Interviewer: The target is a DUF3194 domain-containing protein from Thermoprotei: MDKRVREIGIKLEELDLDKLSAILEKVEREISNYLKEKIPRKAEYDLVLCIDRNDKITLYIDLRIIGIYDDIINYDRIVGDAINVARKAFEREIRKYRKDKGFPIRS

The starting nanobody is: QVQLVESGGGLVRTGGSLRLSCAASGSSRRIYFFKWYRQAPGLQREWIATINYYGETDYASSVEGRFTGSRENEETVYLYLNNLEPEDTAVYYCEVLLVFSVEGYWGQGTQVTVSS

In silico complex, binder last:
């Protein structure tokens, strides 16, 4: 029931620490809400988020579910779907600041 | 809150080796990345290695094959510098990135001097 780090790299301009912190909080909230809806109440999870800032912004996601009923519940699929929730939230928030090739800049 | 101490620098001859260490203390959260940088006089700081939470490593092309990073534990990493050349002379810095944080913490650096 372990899921490894997933990198999501986007080259950005003008993104300071306050904006990155707000993005990280929103991403954490969205994946946590998703997990609370999808896993049994007695199941536990360990979620780690880290943003690395080199020449681009990369979100690392590490999610592990310690669950019950694992012969009935496909936790590997739930982990994958939860990581997609986090990835989509991150990409949505970051897109507001992107000036590189790719998605359009919001007017 | 987080204190970082780099150590292991010194004066060596061309072809020599050194082991640098970076020890972190006082962190209330897990350390996800240890990163190594160096800065030669008059130049910009250069990234050279990253060691992640699982001990996986990544290197700049300028040092790949000569430098090896390893994670001793959650709070300590080493950087092995082999086949040193005068161009490797620099102050070597460690940076840590904590989980659930966007802010990095830096040490004061350790001097490596490679003589001909």
């Amino acid at each position: 029931m372990d899921k490894r780090v997933r990198e999501i790299g986007i080259k950005l301009e003008e993104l300071d620490l306050d904006k990155l912190s707000a993005i990280l909080e929103k991403v954490e909230r969205e994946i946590s809400n998703y997990l609370k809806e999808k896993i049994p109440r007695k199941a536990e999870y360990d979620l780690v988020l880290c943003i690395d800032r080199n020449d681009k912004i990369t979100l690392y996601i590490d999610l592990r579910i310690i669950g019950i009923y694992d012969d009935i519940i496909n936790y590997d699929r739930i982990v994958g779907d939860a990581i997609n929730v986090a990835r989509k939230a991150f990409e949505r928030e970051i897109r507001k600041y992107r000036k590189d090739k790719g998605f359009p800049i919001r007017s | 809150q987080v204190q970082l101490v780099e150590s292991g620098g010194g004066l060596v001859r061309t072809g020599g080796s050194l082991r640098l260490s970076c020890a972190a203390s006082g962190s209330s959260r897990r350390i996800y990345f240890f990163k190594w940088y160096r800065q030669a006089p008059g130049l910009q700081r250069e990234w050279i290695a990253t060691i992640n939470y699982y001990g996986e490593t990544d290197y700049a092309s300028s040092v790949e094959g000569r430098f090896t990073g390893s994670r001793e534990n959650e709070e300590t990493v080493y950087l092995y510098l082999n086949n040193l050349e005068p161009e490797d002379t620099a102050v070597y810095y460690c940076e840590v990135l904590l989980v659930f944080s966007v802010e990095g913490y830096w040490g004061q650096g350790t001097q490596v001097t490679v003589s001909s």

Designer: Every structure here, and every gain, loss or tie, is computed rather than measured.

Interviewer: Numbering sequentially along each chain, binder Glu103 in CDR3 rests against target Leu17. Does p.Glu103Gly increase binding, decrease it or leave it unchanged?

Designer: Predicted binding increases, making this the running best. Gly103 forms a backbone hydrogen bond with target Ile51, probably because removing the side chain lets the loop approach that strand. The gain comes despite lost salt bridges from binder Arg30 and Lys35 to target Asp46 and Asp52.

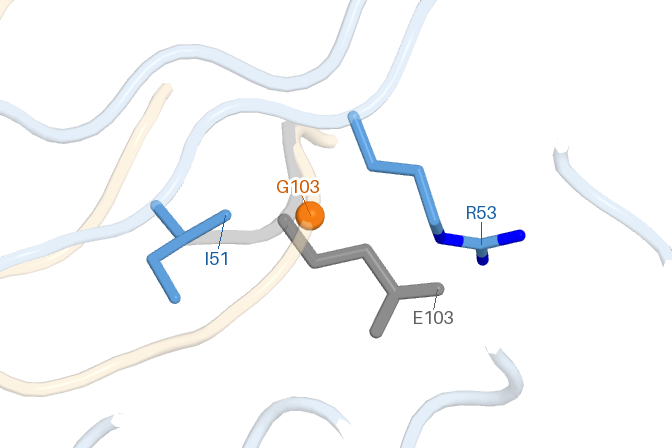
The p.Glu103Gly site, old binder overlaid on the new pose, with the old residue gray, the new orange, and target Ile51 and Arg53 blue. Each close-up shows one of several predicted models, with close polar atoms joined by dashes; the text follows the consensus of the predictions, so the two can differ.

Interviewer: Then p.Gly103Trp, replacing the glycine bonded to target Ile51, would impair recognition. True?

Designer: True, predicted recognition suffers badly. No reliable binding pose emerges, perhaps because an indole cannot fit where the backbones meet.

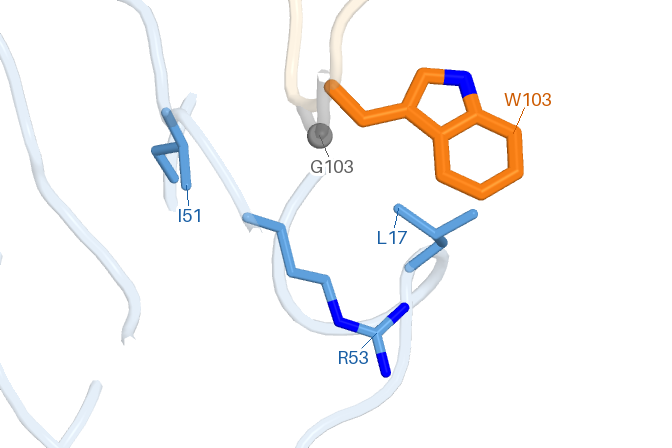
The p.Gly103Trp site with target Leu17, Ile51 and Arg53.

Interviewer: Your verdict on p.Gly103Ile at that same glycine: tighter, looser or the same?

Designer: Looser, as modelled, so Gly103 stays. Isoleucine only grazes target Leu17, and the backbone bond to Ile51 disappears, again suggesting limited room.

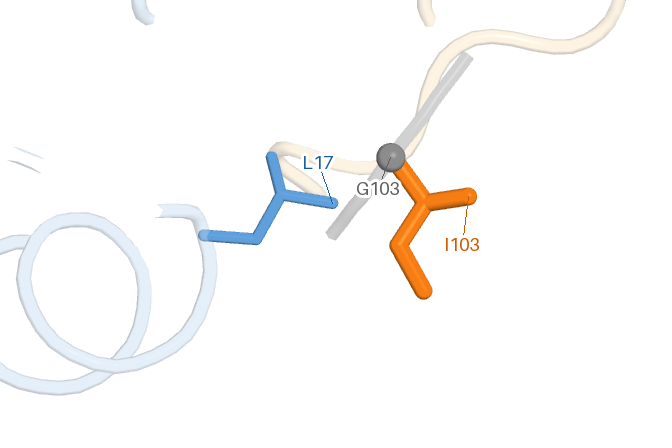
The p.Gly103Ile site with target Leu17, old binder overlaid on the new pose.

Interviewer: Binder Tyr54 in CDR2 hydrogen-bonds to target Asp62 and touches Arg64. How would you classify p.Tyr54Phe?

Designer: Predicted binding is essentially unchanged, and Tyr54 stays. Phenylalanine lies against target Asp62, Leu63 and Arg64. New hydrogen bonds from binder Tyr32 to the target backbone may offset the lost hydroxyl.

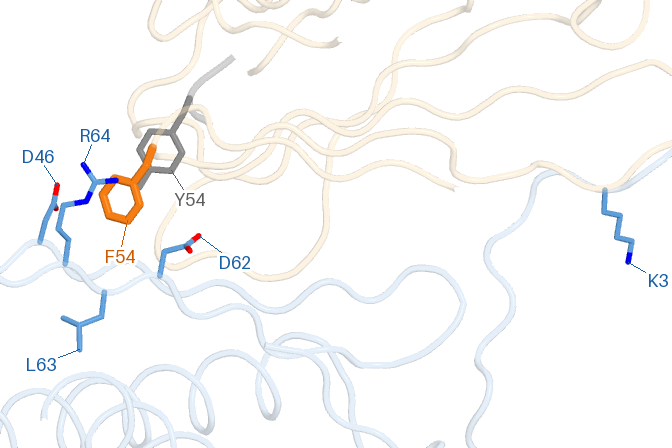
The p.Tyr54Phe site with target Asp62, Leu63 and Arg64.

Interviewer: Binder Gly104 in CDR3 brushes target Asp52 and Arg53. Is it true that p.Gly104Leu would impair recognition?

Designer: True, and severely, by prediction. There is no dependable complex to inspect, but leucine may crowd the target or prevent a bend that glycine allows.

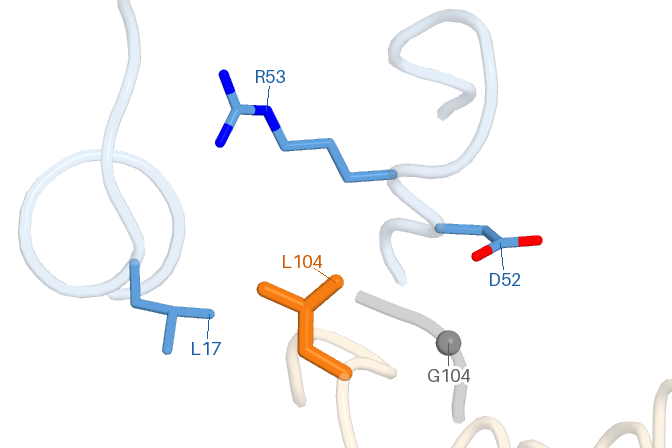
The p.Gly104Leu site with target Leu17, Asp52 and Arg53.

Interviewer: Binder Val102 in CDR3 nestles between the target's helical Leu17 and Leu20 and strand residue Ile51. Is p.Val102Tyr tighter, looser or the same?

Designer: Much looser, as predicted, with no convincing pose. This hydrophobic patch probably lacks space for a large ring.

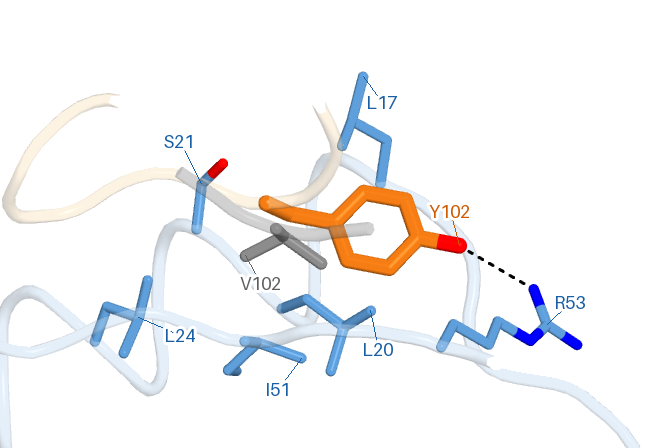
The p.Val102Tyr site with target Leu17, Leu20, Leu24 and Ile51.

Interviewer: Binder Phe33 in CDR1 leans on target Tyr60. Does p.Phe33Met raise binding, lower it or neither?

Designer: It raises predicted binding and joins the running best. Methionine keeps that contact, and binder Arg30 and Lys35 recover their salt bridges. A flexible side chain may let these neighbours settle more favorably.

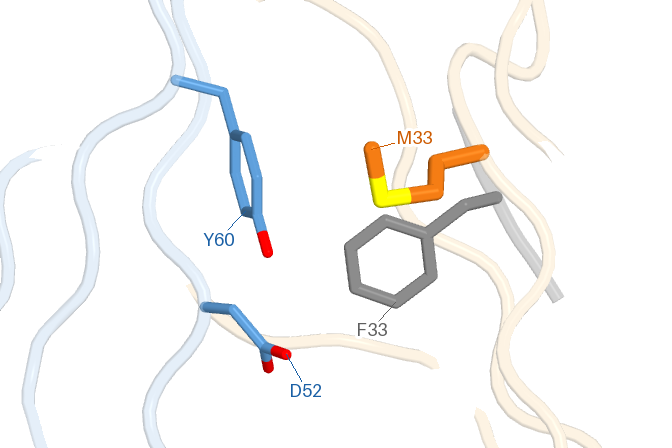
The p.Phe33Met site with target Asp52 and Tyr60.

Interviewer: Binder Leu97 in CDR3 touches target Cys50, Asp52 and Tyr60. Would p.Leu97Phe impair recognition?

Designer: No, predicted recognition improves, and the mutation carries forward. Phe97 covers target Cys50 and Asp52. The backbone bond to target Leu49 passes from binder Phe100 to Val99, while Phe100 reaches target Leu24 and Glu25. The broader ring at 97 may reseat the loop against both strand and helix.

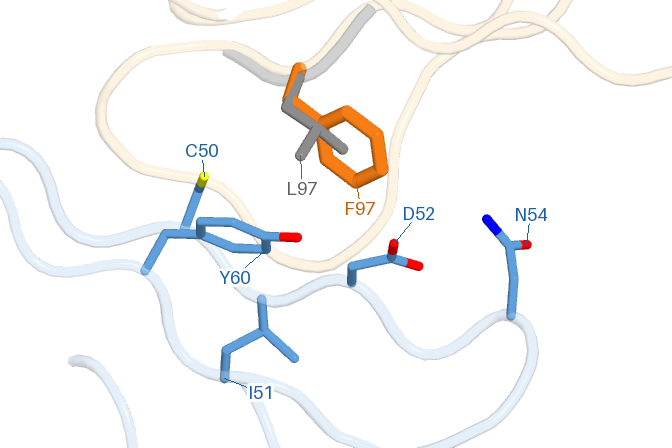
The p.Leu97Phe site with target Cys50, Asp52 and Tyr60.

Interviewer: In CDR3, Glu95 hydrogen-bonds to target Asn54 near the like-charged Asp52, Val99 touches target Val48, and Phe100 meets the helix. The backbones of Val99 and Ser101 pair with the target strand. Your verdict on p.Glu95Asp, p.Val99Tyr, p.Phe100Tyr and p.Ser101Val together?

Designer: Far looser in the prediction, without a trustworthy pose. Added bulk might disrupt strand pairing, but no single mutation can be blamed.

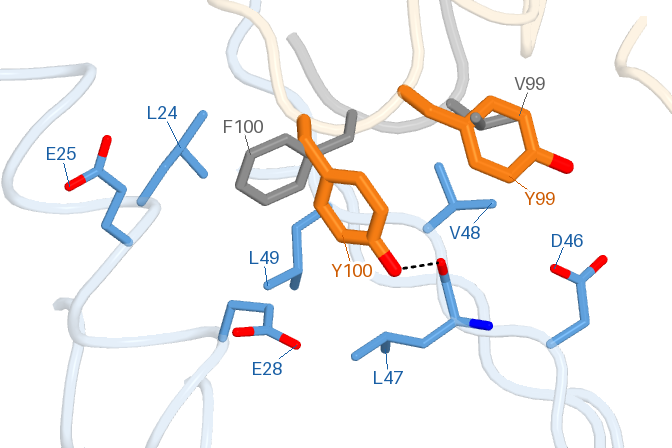
The p.Phe100Tyr and p.Val99Tyr sites with target Leu24, Glu28, Val48 and Leu49.

Interviewer: Binder Ser101 makes backbone hydrogen bonds with target Leu49 and Ile51. Classify the effect of p.Ser101Pro.

Designer: Computed binding is greatly decreased, and the pose is uncertain. Proline lacks an amide hydrogen and restricts the backbone, which would probably break that pairing.

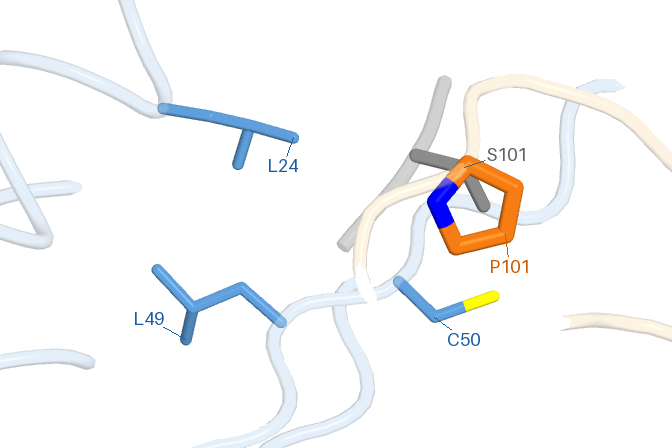
The p.Ser101Pro site with target Leu24, Leu49 and Cys50.

Interviewer: Binder Ser28 in CDR1 has no steady contact, Phe100 touches target Leu24, Glu25, Glu28 and Leu49, and binder Ser101 and Gly103 bond to the strand. Combining p.Ser28Thr, p.Phe100Tyr, p.Ser101Gly and p.Gly103Ala would impair recognition. True?

Designer: Not true; predicted recognition improves, and this mutant becomes the running best. Thr28 remains unengaged, Tyr100 keeps most of the ring's contacts, and Gly101 preserves the pairing. Ala103 loses its backbone bond and only skims the target, while binder Phe97 takes over from Val102 against target Ile51. These contacts don't clearly explain the gain, and no mutation can claim it alone.

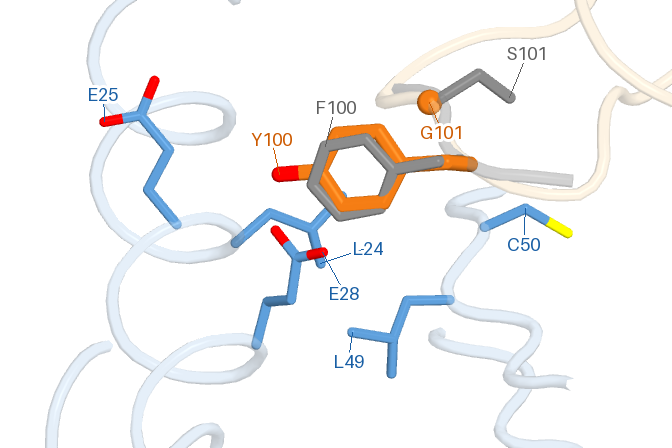
The p.Phe100Tyr and p.Ser101Gly sites with target Leu24, Glu28 and Leu49.

Interviewer: Binder Val102 now touches target Leu17, Leu20, Ser21 and Leu24. Tighter, looser or the same with p.Val102Pro?

Designer: About the same predicted affinity, so valine stays. Proline keeps those contacts, though binder Arg30 loses its salt bridge. A compact, nonpolar side chain seems sufficient here.

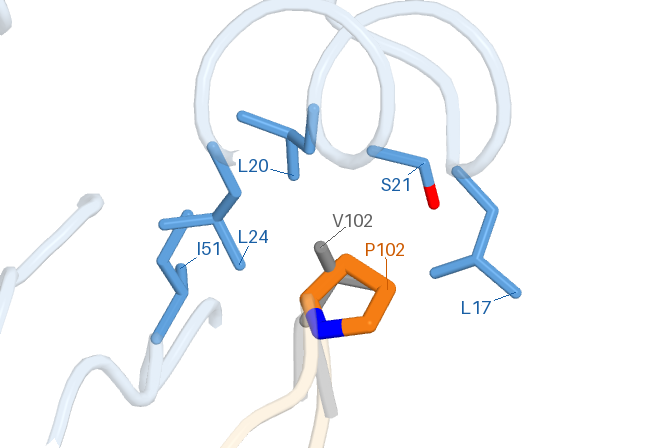
The p.Val102Pro site with target Leu17, Leu20, Ser21 and Leu24.

Interviewer: Binder Val99 sits against target Val48 and bonds to the Leu49 backbone. Is binding increased, decreased or unchanged by p.Val99Ile?

Designer: Effectively unchanged, as computed, and Val99 is retained. Isoleucine makes the same contacts, so its extra carbon apparently adds little.

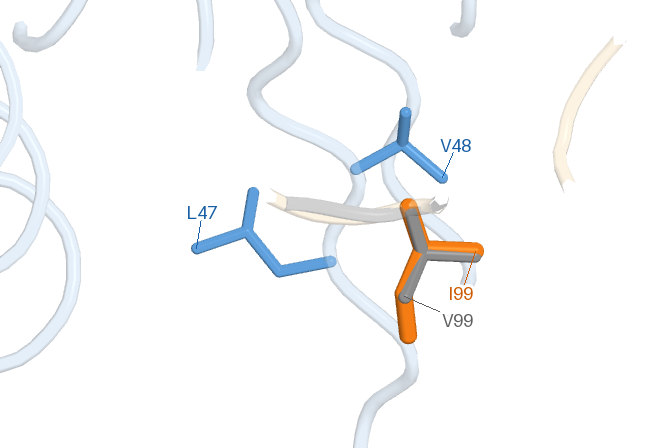
The p.Val99Ile site with target Leu47 and Val48.

Interviewer: Binder Lys35 in CDR1 forms a salt bridge with target Asp52 and a hydrogen bond with Tyr60. Would p.Lys35Ile impair recognition?

Designer: Yes, predicted recognition falls sharply. Ile35 finds no lasting contact, and binder Tyr37 and Tyr54 lose hydrogen bonds to target Asn54 and Asp62. A new salt bridge from binder Glu56 to target Arg64 doesn't compensate. Lysine's reach and charge probably anchor this region.

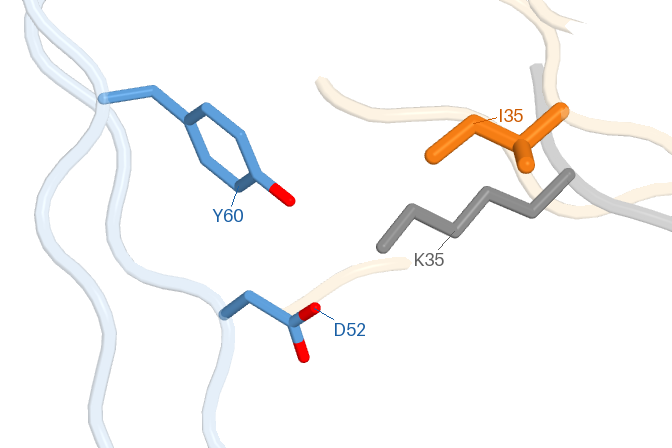
The p.Lys35Ile site with target Asp52 and Tyr60.

Interviewer: Binder Tyr32 in CDR1 covers target Val48, Cys50 and Tyr60 and, like binder Tyr54, hydrogen-bonds to target Asp62. Binder Phe97 meets the strand, and Tyr100 the helix. Your verdict on p.Tyr32Phe, p.Tyr54Ser, p.Phe97Tyr and p.Tyr100Glu together?

Designer: Much looser binding is expected, and no credible pose appears. Losing bonds to target Asp62 or placing an acid near target Glu28 could hurt, but this mutant cannot separate the causes.

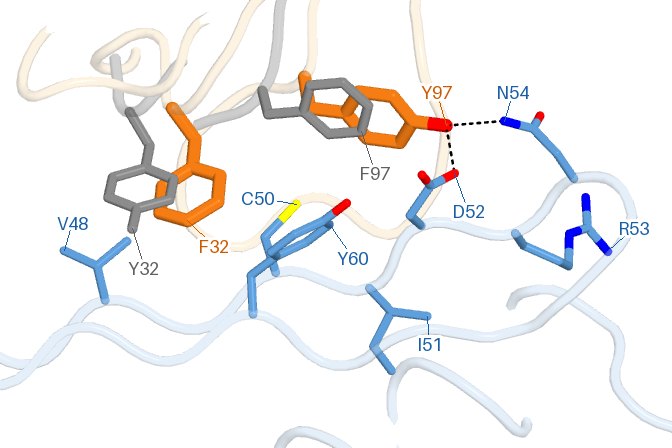
The p.Tyr32Phe and p.Phe97Tyr sites with target Val48, Cys50, Asp52 and Tyr60.

Interviewer: Binder Gly101 pairs with the backbone of target Leu49 and Ile51. How do you classify p.Gly101Asp?

Designer: As a large decrease in predicted binding. Asp101 keeps only the Ile51 bond. Binder Tyr100 replaces Val99 in bonding to target Leu49 and leaves target Leu24. A carboxylate in these hydrophobic surroundings may distort the pairing.

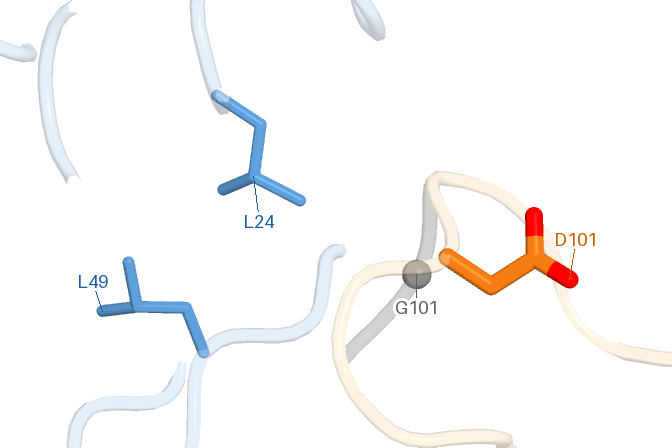
The p.Gly101Asp site with target Leu24 and Leu49.

Interviewer: Back at binder Val102, against the target's helical leucines and Ser21, p.Val102Phe would impair recognition. True?

Designer: True, modelled recognition is greatly impaired, with no reliable pose. Since tyrosine also fails and proline is tolerated, bulk is the likely problem.

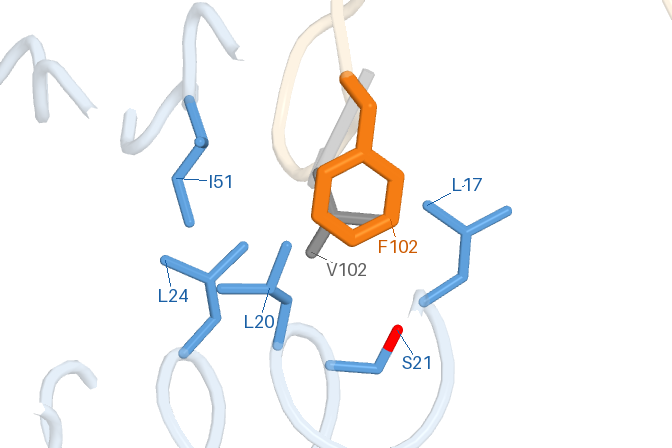
The p.Val102Phe site with target Leu17, Leu20, Ser21 and Leu24.

Interviewer: Which design is best overall?

Designer: The one carrying p.Ser28Thr, p.Phe33Met, p.Leu97Phe, p.Phe100Tyr, p.Ser101Gly and p.Glu103Ala. It has a confidently modelled interface and is predicted to bind far better than the start.

Its sequence is: QVQLVESGGGLVRTGGSLRLSCAASGSTRRIYMFKWYRQAPGLQREWIATINYYGETDYASSVEGRFTGSRENEETVYLYLNNLEPEDTAVYYCEVFLVYGVAGYWGQGTQVTVSS

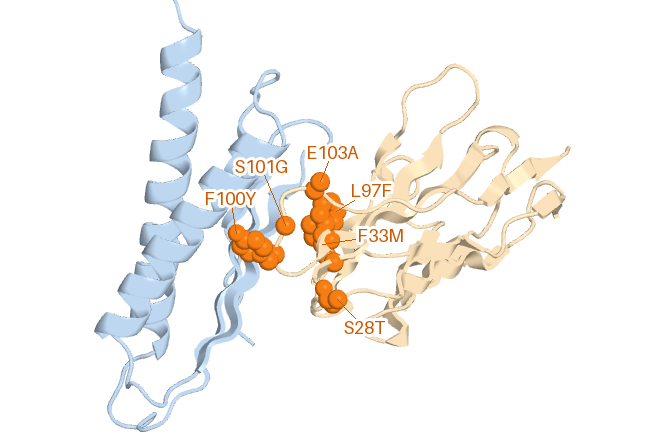
The final complex, target pale blue and binder pale orange, with side chains that differ from the start as orange spheres.

Interviewer: What does this target want from a binder?

Designer: The predictions favor a CDR3 whose backbone, at 99 and 101, pairs with the target strand at Leu49 and Ile51. On the binder, that goes with valine or isoleucine at 99, glycine or serine at 101, and phenylalanine at 97. Facing the target helix, they favor an aromatic ring at 100 and compact valine or proline at 102, followed by glycine or alanine at 103 and glycine at 104.

Elsewhere on the binder, they favor flexible Met33 against target Tyr60 and positive Lys35 beside target Asp52. Binder Tyr32 and Tyr54 meet target Asp62, though the hydroxyl at 54 appears dispensable. They argue against proline or aspartate at 101, aromatic rings at 102, bulky side chains at 103 or 104, and trading Lys35 for a hydrophobic residue such as isoleucine.